Scientist: The target is the regulatory protein RecX from Cellvibrionales: MSNNHKDSVDLTPQIRRAAMDLLARREHSRRELATKLARRFCEEDTPEVLDGLERDGLLSDRRFCESYTRMRSEAGFGPLRLRAELRQRGVAEGVIAEVWDELPLDWWQALCRLNEKKYRGQECADRRDVARRARFFQQRGFPPDLIGDLLHV

The starting minibinder is: SKEKYKKIMEKIKEVLDKHSKEISKEDLKFLYRYFGVVIRNLLSQAEKEGLSPEEVVEKFEKQLEHLKDILSEEIIEELLEEVKKEIKQ

Predicted structure:
Amino acid sequence: MSNNHKDSVDLTPQIRRAAMDLLARREHSRRELATKLARRFCEEDTPEVLDGLERDGLLSDRRFCESYTRMRSEAGFGPLRLRAELRQRGVAEGVIAEVWDELPLDWWQALCRLNEKKYRGQECADRRDVARRARFFQQRGFPPDLIGDLLHV
Amino acid sequence: SKEKYKKIMEKIKEVLDKHSKEISKEDLKFLYRYFGVVIRNLLSQAEKEGLSPEEVVEKFEKQLEHLKDILSEEIIEELLEEVKKEIKQ
């Protein structure tokens, strides 16, 4: 990194400013925010800023989890995919479990809505159509038991 | 509430615009975003945790401390006073 090697400037204000710009757009998980900040700043410089944002309530994995879950479930994504995406973004399994217990989530209803939106109530034409629909729902992250119940398999 | 958020942000904008000659255009845009996040979260926290107006003001004052590199102490004090008035209404 070609930089002024004699500069010992505290970068906390610049890192906090960059973080607040991102949080103004939407909620972020700590990991997601850290990853984005790493594009501009050394990873060793960001933890103290992120800790401060968490203490101040401005950064919250719990709020990110809630916001992300609402957005993605409304877009027709199922629990298996959502859990994987949240975990990849650094949200702890315990946080996911607590948030999902508090949200009015009905994955069967969500699957039924997606089916109606995608196929408009049309019956499967043959076994190949059943397989195609099952794969689509699986890609959306719905569990096999729910897909089987929906498609009668 | 949404209306209280809106009134507080209007007052913040008034103070910042009054001092706009002392603040770069880039910093002004950042400050609008900064205060948007801060006020939204403070009001949400106050509702969920039952914070008194005095507690909300104290937390807002702490967030102003992060801005001393961009804002003069005079502007910071004015922001605190105007927001304090709105919080206590």

Every effect we discuss is computed from the interface of a predicted structure, not measured.

The first step changes the binder's lysine 62 to methionine and isoleucine 70 to histidine. Lys62 has no lasting target contact, and Ile70, in a loop, grazes target Arg17. Is binding gained or reduced?

Colleague: Reduced, in the prediction, so the starting design remains the parent sequence. Met62 stays out of contact and His70 still grazes Arg17, leaving the loss unexplained.

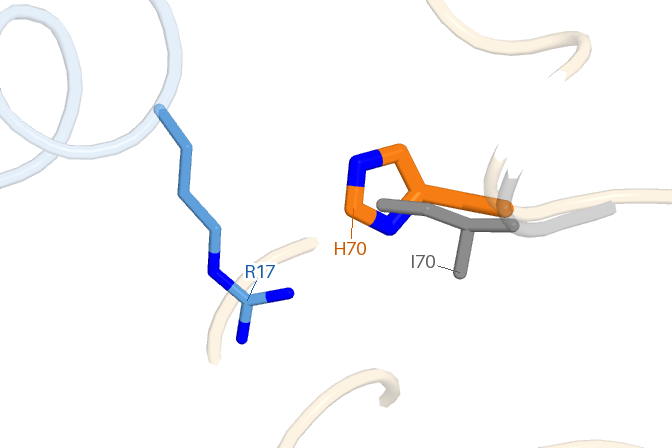
Isoleucine 70 to histidine near Arg17, with the old side chain gray, the new one orange and target residues blue. Only one of the repeated predictions is pictured each time, with dashes for its possible hydrogen bonds; some don't hold up in repeat predictions, and the text doesn't count them.

Scientist: Arg40 brushes target Leu23, while Gln63 hydrogen-bonds to target Arg16 and Asp56. How would arginine 40 to tryptophan with glutamine 63 to glycine change engagement?

Colleague: It greatly weakens predicted engagement, and no reliable pose emerges. Glycine removes those bonding groups and may loosen helix 3, but the bulky tryptophan could also contribute.

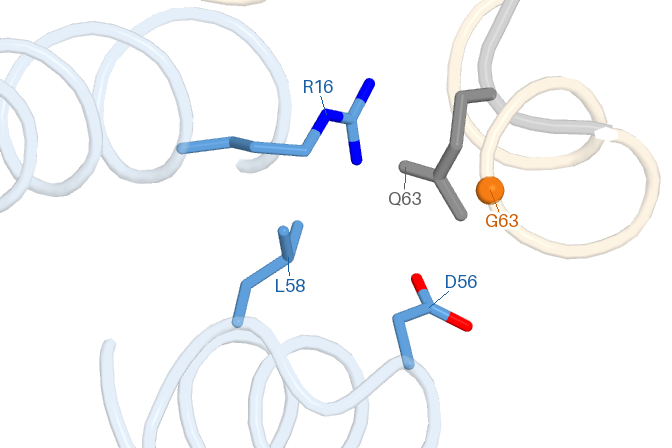
Glutamine 63 to glycine, with target Arg16, Asp56 and Leu58.

Scientist: Phe30, on helix 2, rests against target Arg17, Met20 and Asp21. Tell me what phenylalanine 30 to tyrosine, with lysine 62 to histidine, does to affinity.

Colleague: The model says it rises, and this becomes the parent sequence. Tyr30 keeps that packing, and His62 adds a hydrogen bond to target Asp56. The bond plausibly helps, though neither mutation appears alone.

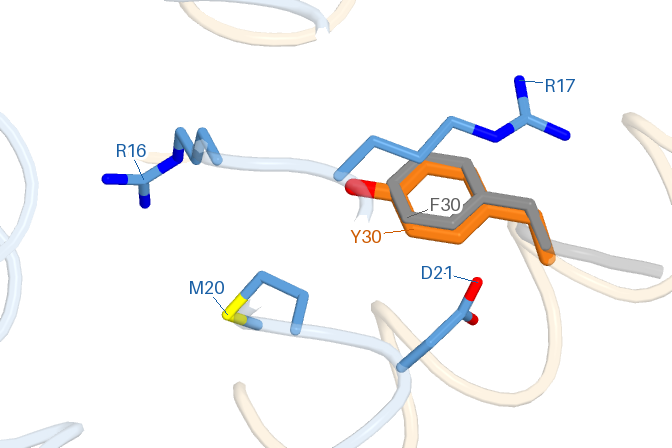
Phenylalanine 30 to tyrosine, with target Arg16, Arg17, Met20 and Asp21.

Scientist: Glu26, like Ile70, only skims target Arg17. Is binding gained or reduced with glutamate 26 to aspartate and isoleucine 70 to valine?

Colleague: Neither; computed binding is about the same, so the parent sequence stays. Asp26 makes a backbone hydrogen bond with Arg17 and Val70 still skims it, but Tyr30 loses target Met20. Gain and loss may cancel.

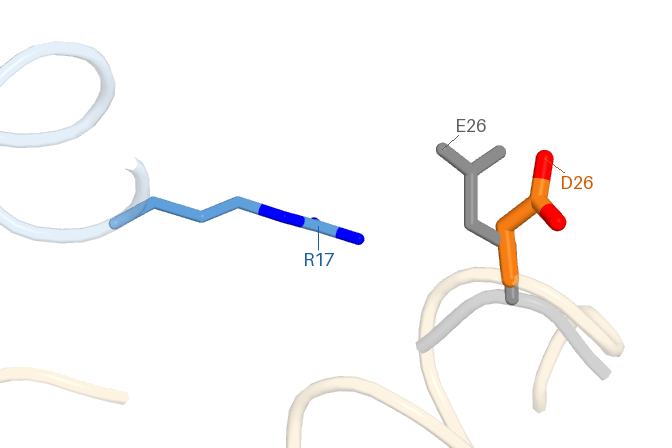
Glutamate 26 to aspartate beside target Arg17.

Scientist: Tyr30 covers target Arg17, Met20 and Asp21. How would tyrosine 30 to tryptophan change engagement?

Colleague: It weakens modelled engagement, so tyrosine stays. Trp30 packs against Arg17 and hydrogen-bonds to its backbone and to Asp21, but leaves Met20. Here the new bonds apparently don't repay the lost hydrophobic contact.

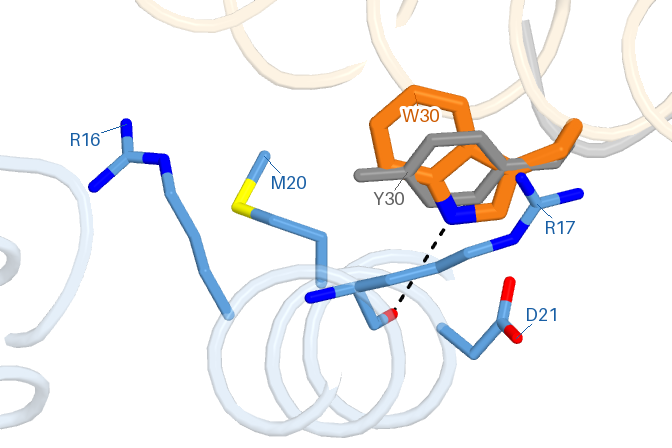
Tyrosine 30 to tryptophan, with target Arg16, Arg17, Met20 and Asp21.

Scientist: Asn41, on helix 2, touches target Leu58 and hydrogen-bonds to target Arg63. Tell me what asparagine 41 to valine does to affinity.

Colleague: It raises predicted affinity, and Val41 joins the parent sequence. The Arg63 bond goes, the Leu58 contact remains, and the binder's Gln45 gains a hydrogen bond to the backbone of target Asp56. A nonpolar side chain probably suits leucine better than an amide, which is costly to strip of water.

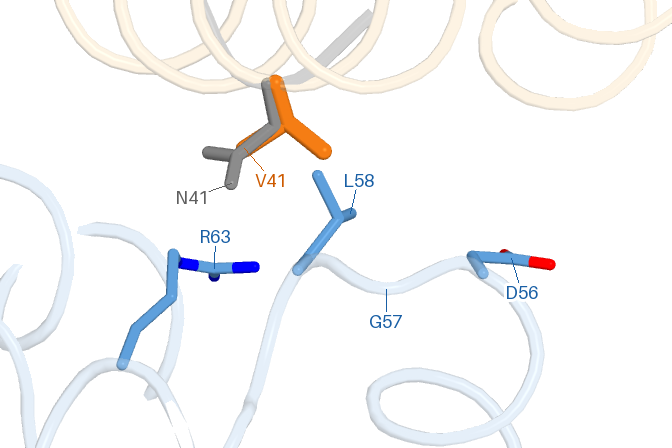
Asparagine 41 to valine, with target Asp56, Gly57, Leu58 and Arg63.

Scientist: Gln45 now holds that backbone, and Glu26 lies at the edge of target Arg17. Is binding gained or reduced with glutamate 26 to arginine and glutamine 45 to aspartate?

Colleague: Sharply reduced, by the prediction, so neither is kept. Arg26 puts positive charge beside Arg17, Asp45 loses contact, and Tyr30 slips off target Asp21. Repulsion is a likely cause, though the mutations aren't separated.

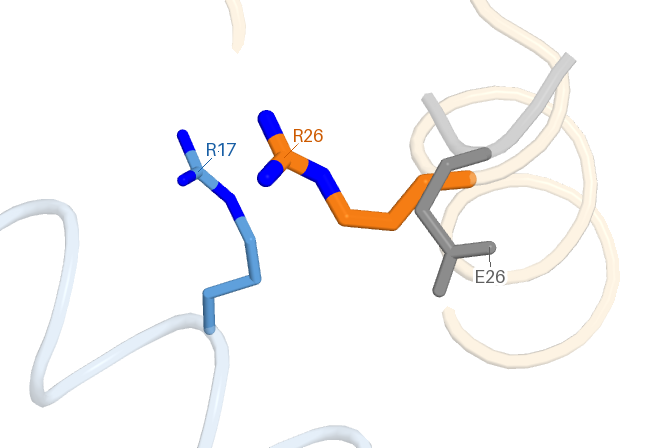
Glutamate 26 to arginine beside target Arg17.

Scientist: Tyr34, on helix 2, leans on target Met20. How would tyrosine 34 to valine change engagement?

Colleague: It leaves expected engagement essentially unchanged, and tyrosine stays. Val34 still reaches Met20, although the binder's Val37 no longer does. A smaller hydrophobic group seems sufficient in this setting.

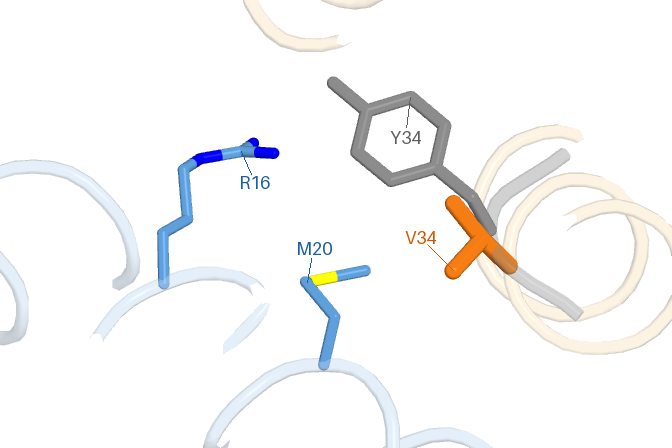
Tyrosine 34 to valine, with target Arg16 and Met20.

Scientist: Asp27 forms a salt bridge with target Arg17, and Gln45 bonds to the target's Asp56 backbone. Tell me what aspartate 27 to tryptophan with glutamine 45 to alanine does to affinity.

Colleague: It lowers computed affinity steeply, and both are dropped. Trp27 lies against Arg17 but cannot balance its charge, and Ala45 makes no lasting contact. The missing salt bridge may matter most, but it isn't tested separately.

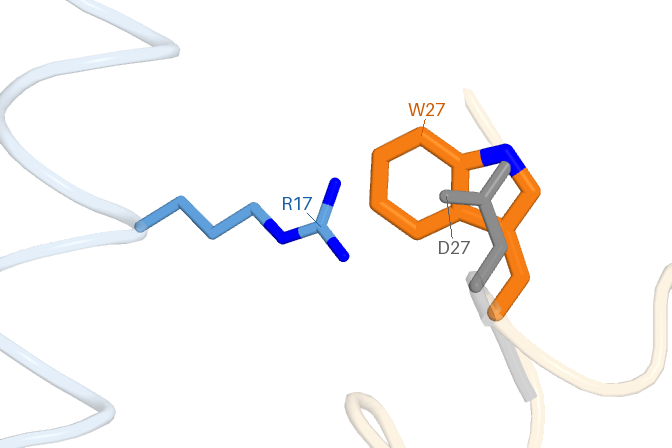
Aspartate 27 to tryptophan beside target Arg17.

Scientist: His66, on helix 3, sits against target Arg16, while Leu71, in a loop, has no stable target contact. Is binding gained or reduced with histidine 66 to isoleucine and leucine 71 to isoleucine?

Colleague: Heavily reduced in the model, so the parent sequence stands. Ile66 meets target Asp56 instead of Arg16, and Ile71 stays clear. Tyr30 bonds to Arg16 but leaves target Asp21, Tyr34 and Val37 replace Val41 on target Leu58, and Gln45 loses its bond. Removing a flat ring from Arg16 may drive this reshuffle, though Ile71 could contribute.

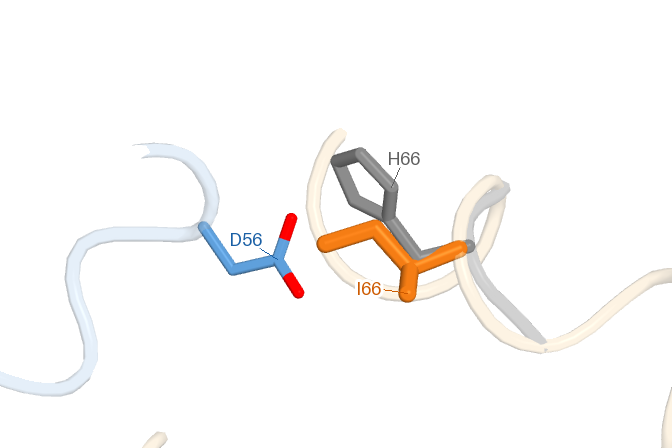
Histidine 66 to isoleucine near target Asp56, with the old binder laid onto the new pose.

Scientist: Tyr30 spans target Arg17, Met20 and Asp21, and Asp69, in a loop, brushes target Pro13. How would tyrosine 30 to aspartate with aspartate 69 to glutamate change engagement?

Colleague: It severely weakens predicted engagement, so neither carries forward. Asp30 forms a salt bridge with Arg17, Glu69 loses contact, and the pose shifts. Asp27 loses its own bridge, Val41 leaves target Leu58, and the binder's Arg33 moves from target Ala24 to Met20 and the like-charged Arg17. A small acid probably cannot replace the ring's broad packing.

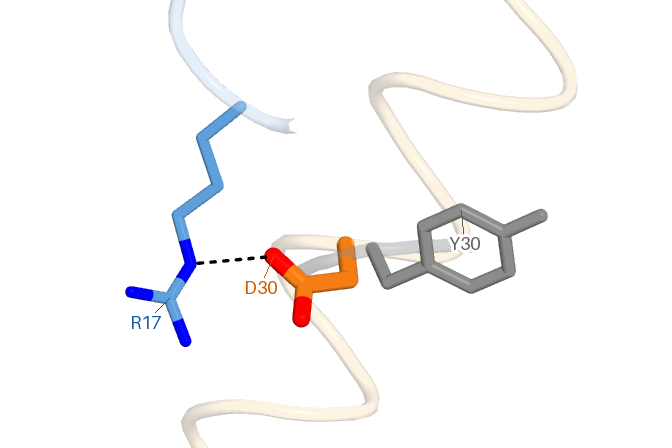
Tyrosine 30 to aspartate beside target Arg17, with the old binder laid onto the new pose.

Scientist: Tell me what aspartate 69 to methionine does to affinity, given that light touch on target Pro13.

Colleague: It leaves modelled affinity about where it was, and Asp69 stays. Met69 makes no lasting contact, so that touch seems dispensable. This points toward position 30 in the previous step.

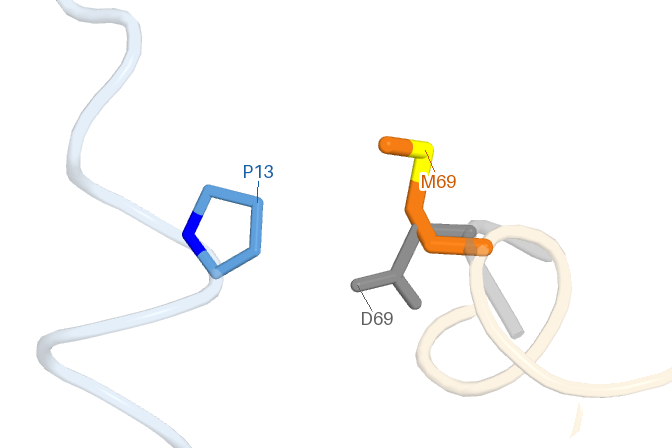
Aspartate 69 to methionine near target Pro13.

Scientist: Glu22, on helix 1, has no regular target contact, and His66 rests on target Arg16. Is binding gained or reduced with glutamate 22 to glutamine and histidine 66 to phenylalanine?

Colleague: Gained, in the prediction, and both enter the parent sequence. Gln22 remains out of contact, while Phe66 lies against Arg16. An aromatic face suits arginine's flat, positive end, making Phe66 the likelier contributor, though Gln22 also removes a charge.

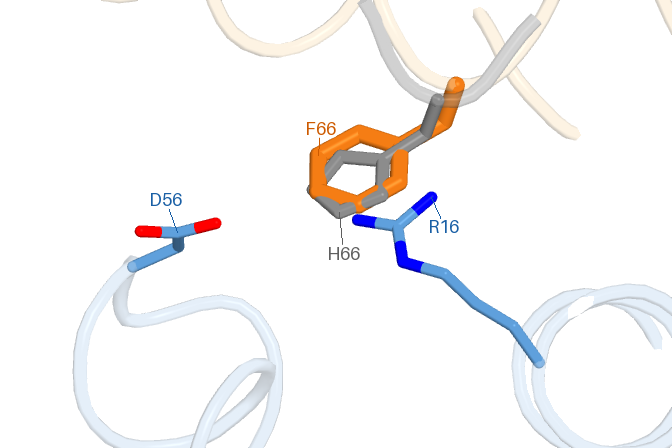
Histidine 66 to phenylalanine, with target Arg16 and Asp56.

Scientist: With Phe66 against target Arg16, how would phenylalanine 66 to tyrosine change engagement?

Colleague: It leaves computed engagement much the same, so phenylalanine stays. Tyr66 packs the same way, suggesting that the ring matters and the hydroxyl adds little.

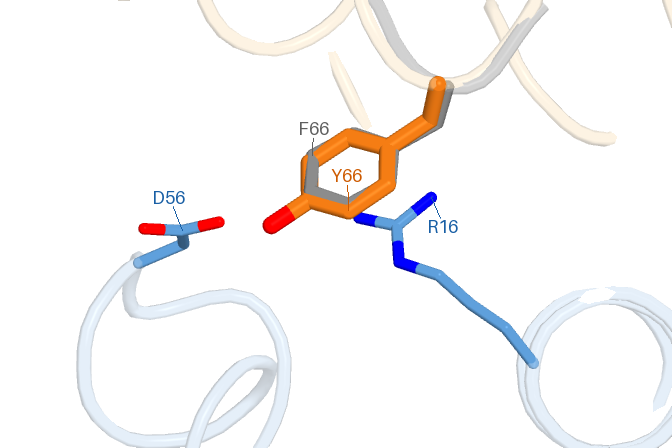
Phenylalanine 66 to tyrosine, with target Arg16 and Asp56.

Scientist: Tyr30 still contacts target Arg17, Met20 and Asp21. Tell me what tyrosine 30 to tryptophan does to affinity in this parent sequence.

Colleague: Predicted affinity hardly moves, and tyrosine stays. Trp30 bonds to the Arg17 backbone and packs against Arg17 and Asp21, again missing Met20. Its earlier cost apparently depends on the surrounding sequence, so losing Met20 isn't always decisive.

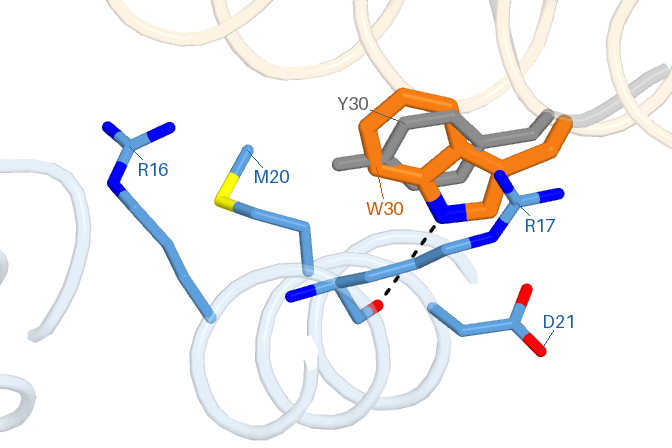
Tyrosine 30 to tryptophan, with target Arg16, Arg17, Met20 and Asp21.

Scientist: Gln45 hydrogen-bonds to the backbone of target Asp56. Is binding gained or reduced with glutamine 45 to arginine?

Colleague: Neither; expected binding is similar, and glutamine stays. Arg45 bonds to the same backbone, and its charge brings no evident benefit.

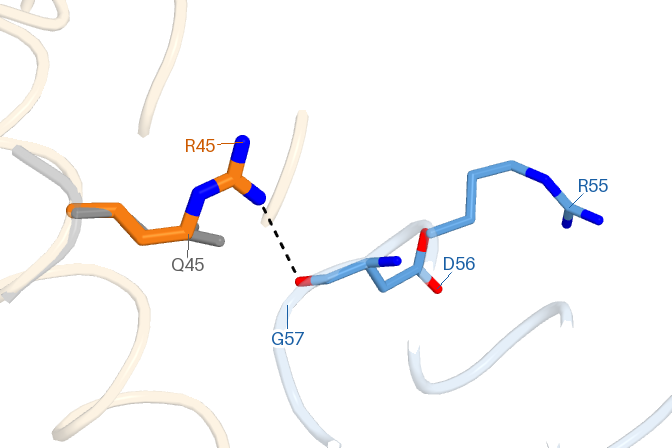
Glutamine 45 to arginine, with target Arg55, Asp56 and Gly57.

Scientist: Tyr30 lies across target Arg17, Met20 and Asp21, while Tyr34 touches Met20 and now also hydrogen-bonds to target Arg16. How would tyrosine 30 to tryptophan with tyrosine 34 to glutamine change engagement?

Colleague: It weakens modelled engagement drastically, so both tyrosines stay. Trp30 packs against Arg17 and Asp21. Gln34 touches Met20 and bonds to its backbone but loses Arg16, and the binder's Arg33 leaves target Ala24. Trp30 alone is tolerated here, which implicates Gln34 or the combination. Since valine is tolerated at 34 in an earlier parent sequence, Met20 may simply need hydrophobic cover.

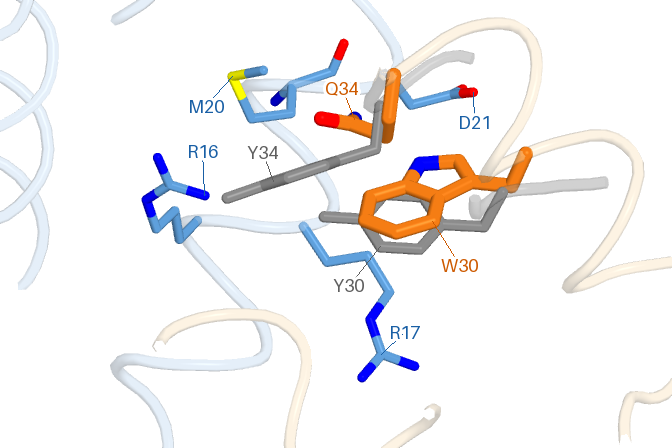
Tyrosine 30 to tryptophan and tyrosine 34 to glutamine, with target Arg16, Arg17, Met20 and Asp21.

Scientist: Gln45 still bonds to the target's Asp56 backbone. Tell me what glutamine 45 to histidine does to affinity.

Colleague: It leaves predicted affinity roughly unchanged, and glutamine stays. His45 has no lasting contact, so that bond looks optional. This casts more suspicion on Arg26 and Trp27 in the earlier steps that also changed position 45.

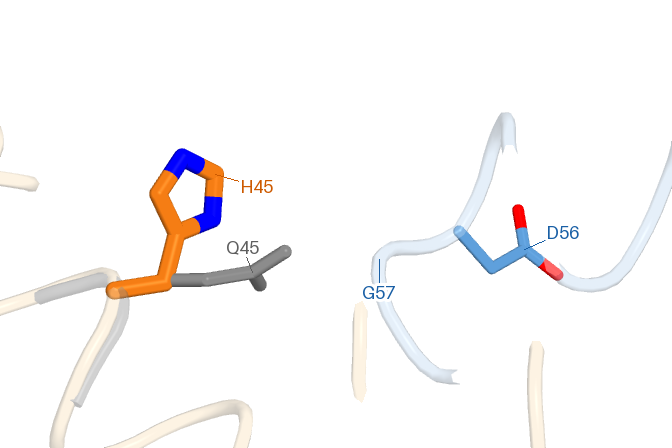
Glutamine 45 to histidine, with target Asp56 and Gly57.

Scientist: Which design comes out best?

Colleague: The one carrying Gln22, Tyr30, Val41, His62 and Phe66. It has a confidently modelled interface and is predicted to bind far better than the start: SKEKYKKIMEKIKEVLDKHSKQISKEDLKYLYRYFGVVIRVLLSQAEKEGLSPEEVVEKFEHQLEFLKDILSEEIIEELLEEVKKEIKQ

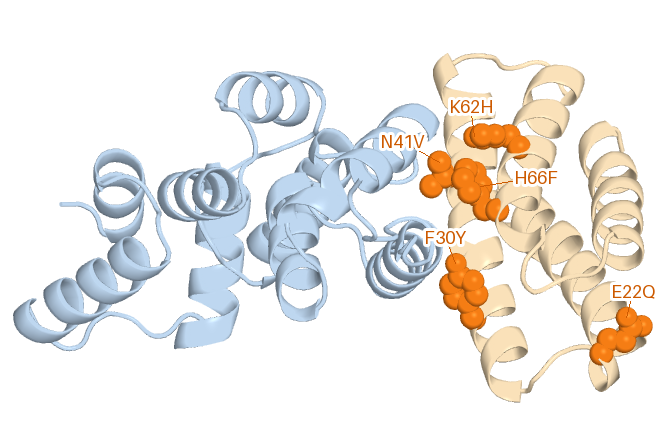
The whole final complex, with the target pale blue, the binder pale orange and side chains that differ from the start as orange spheres.

Scientist: What does this target want from a binder?

Colleague: The predictions favor charge pairing around a hydrophobic center. On binder helix 2, Asp27 pairs with target Arg17 and Arg33 with target Asp21. An aromatic at 30, with tyrosine the safest, covers Arg17, Met20 and Asp21. Side chains with hydrophobic surface at 34 and 37 cover Met20, and valine at 41 meets target Leu58.

On helix 3, they favor phenylalanine or tyrosine at 66 against target Arg16, with hydrogen-bonding His62 and Gln63 at target Asp56. Positions 45 and 69 look more permissive.

Judging mostly from paired mutations, avoid positive charge at 26, losing the acid at 27, glutamine at 34, glycine at 63, and giving up the rings at 30 or 66. An extra hydrogen bond or salt bridge is no sure gain when it costs packing.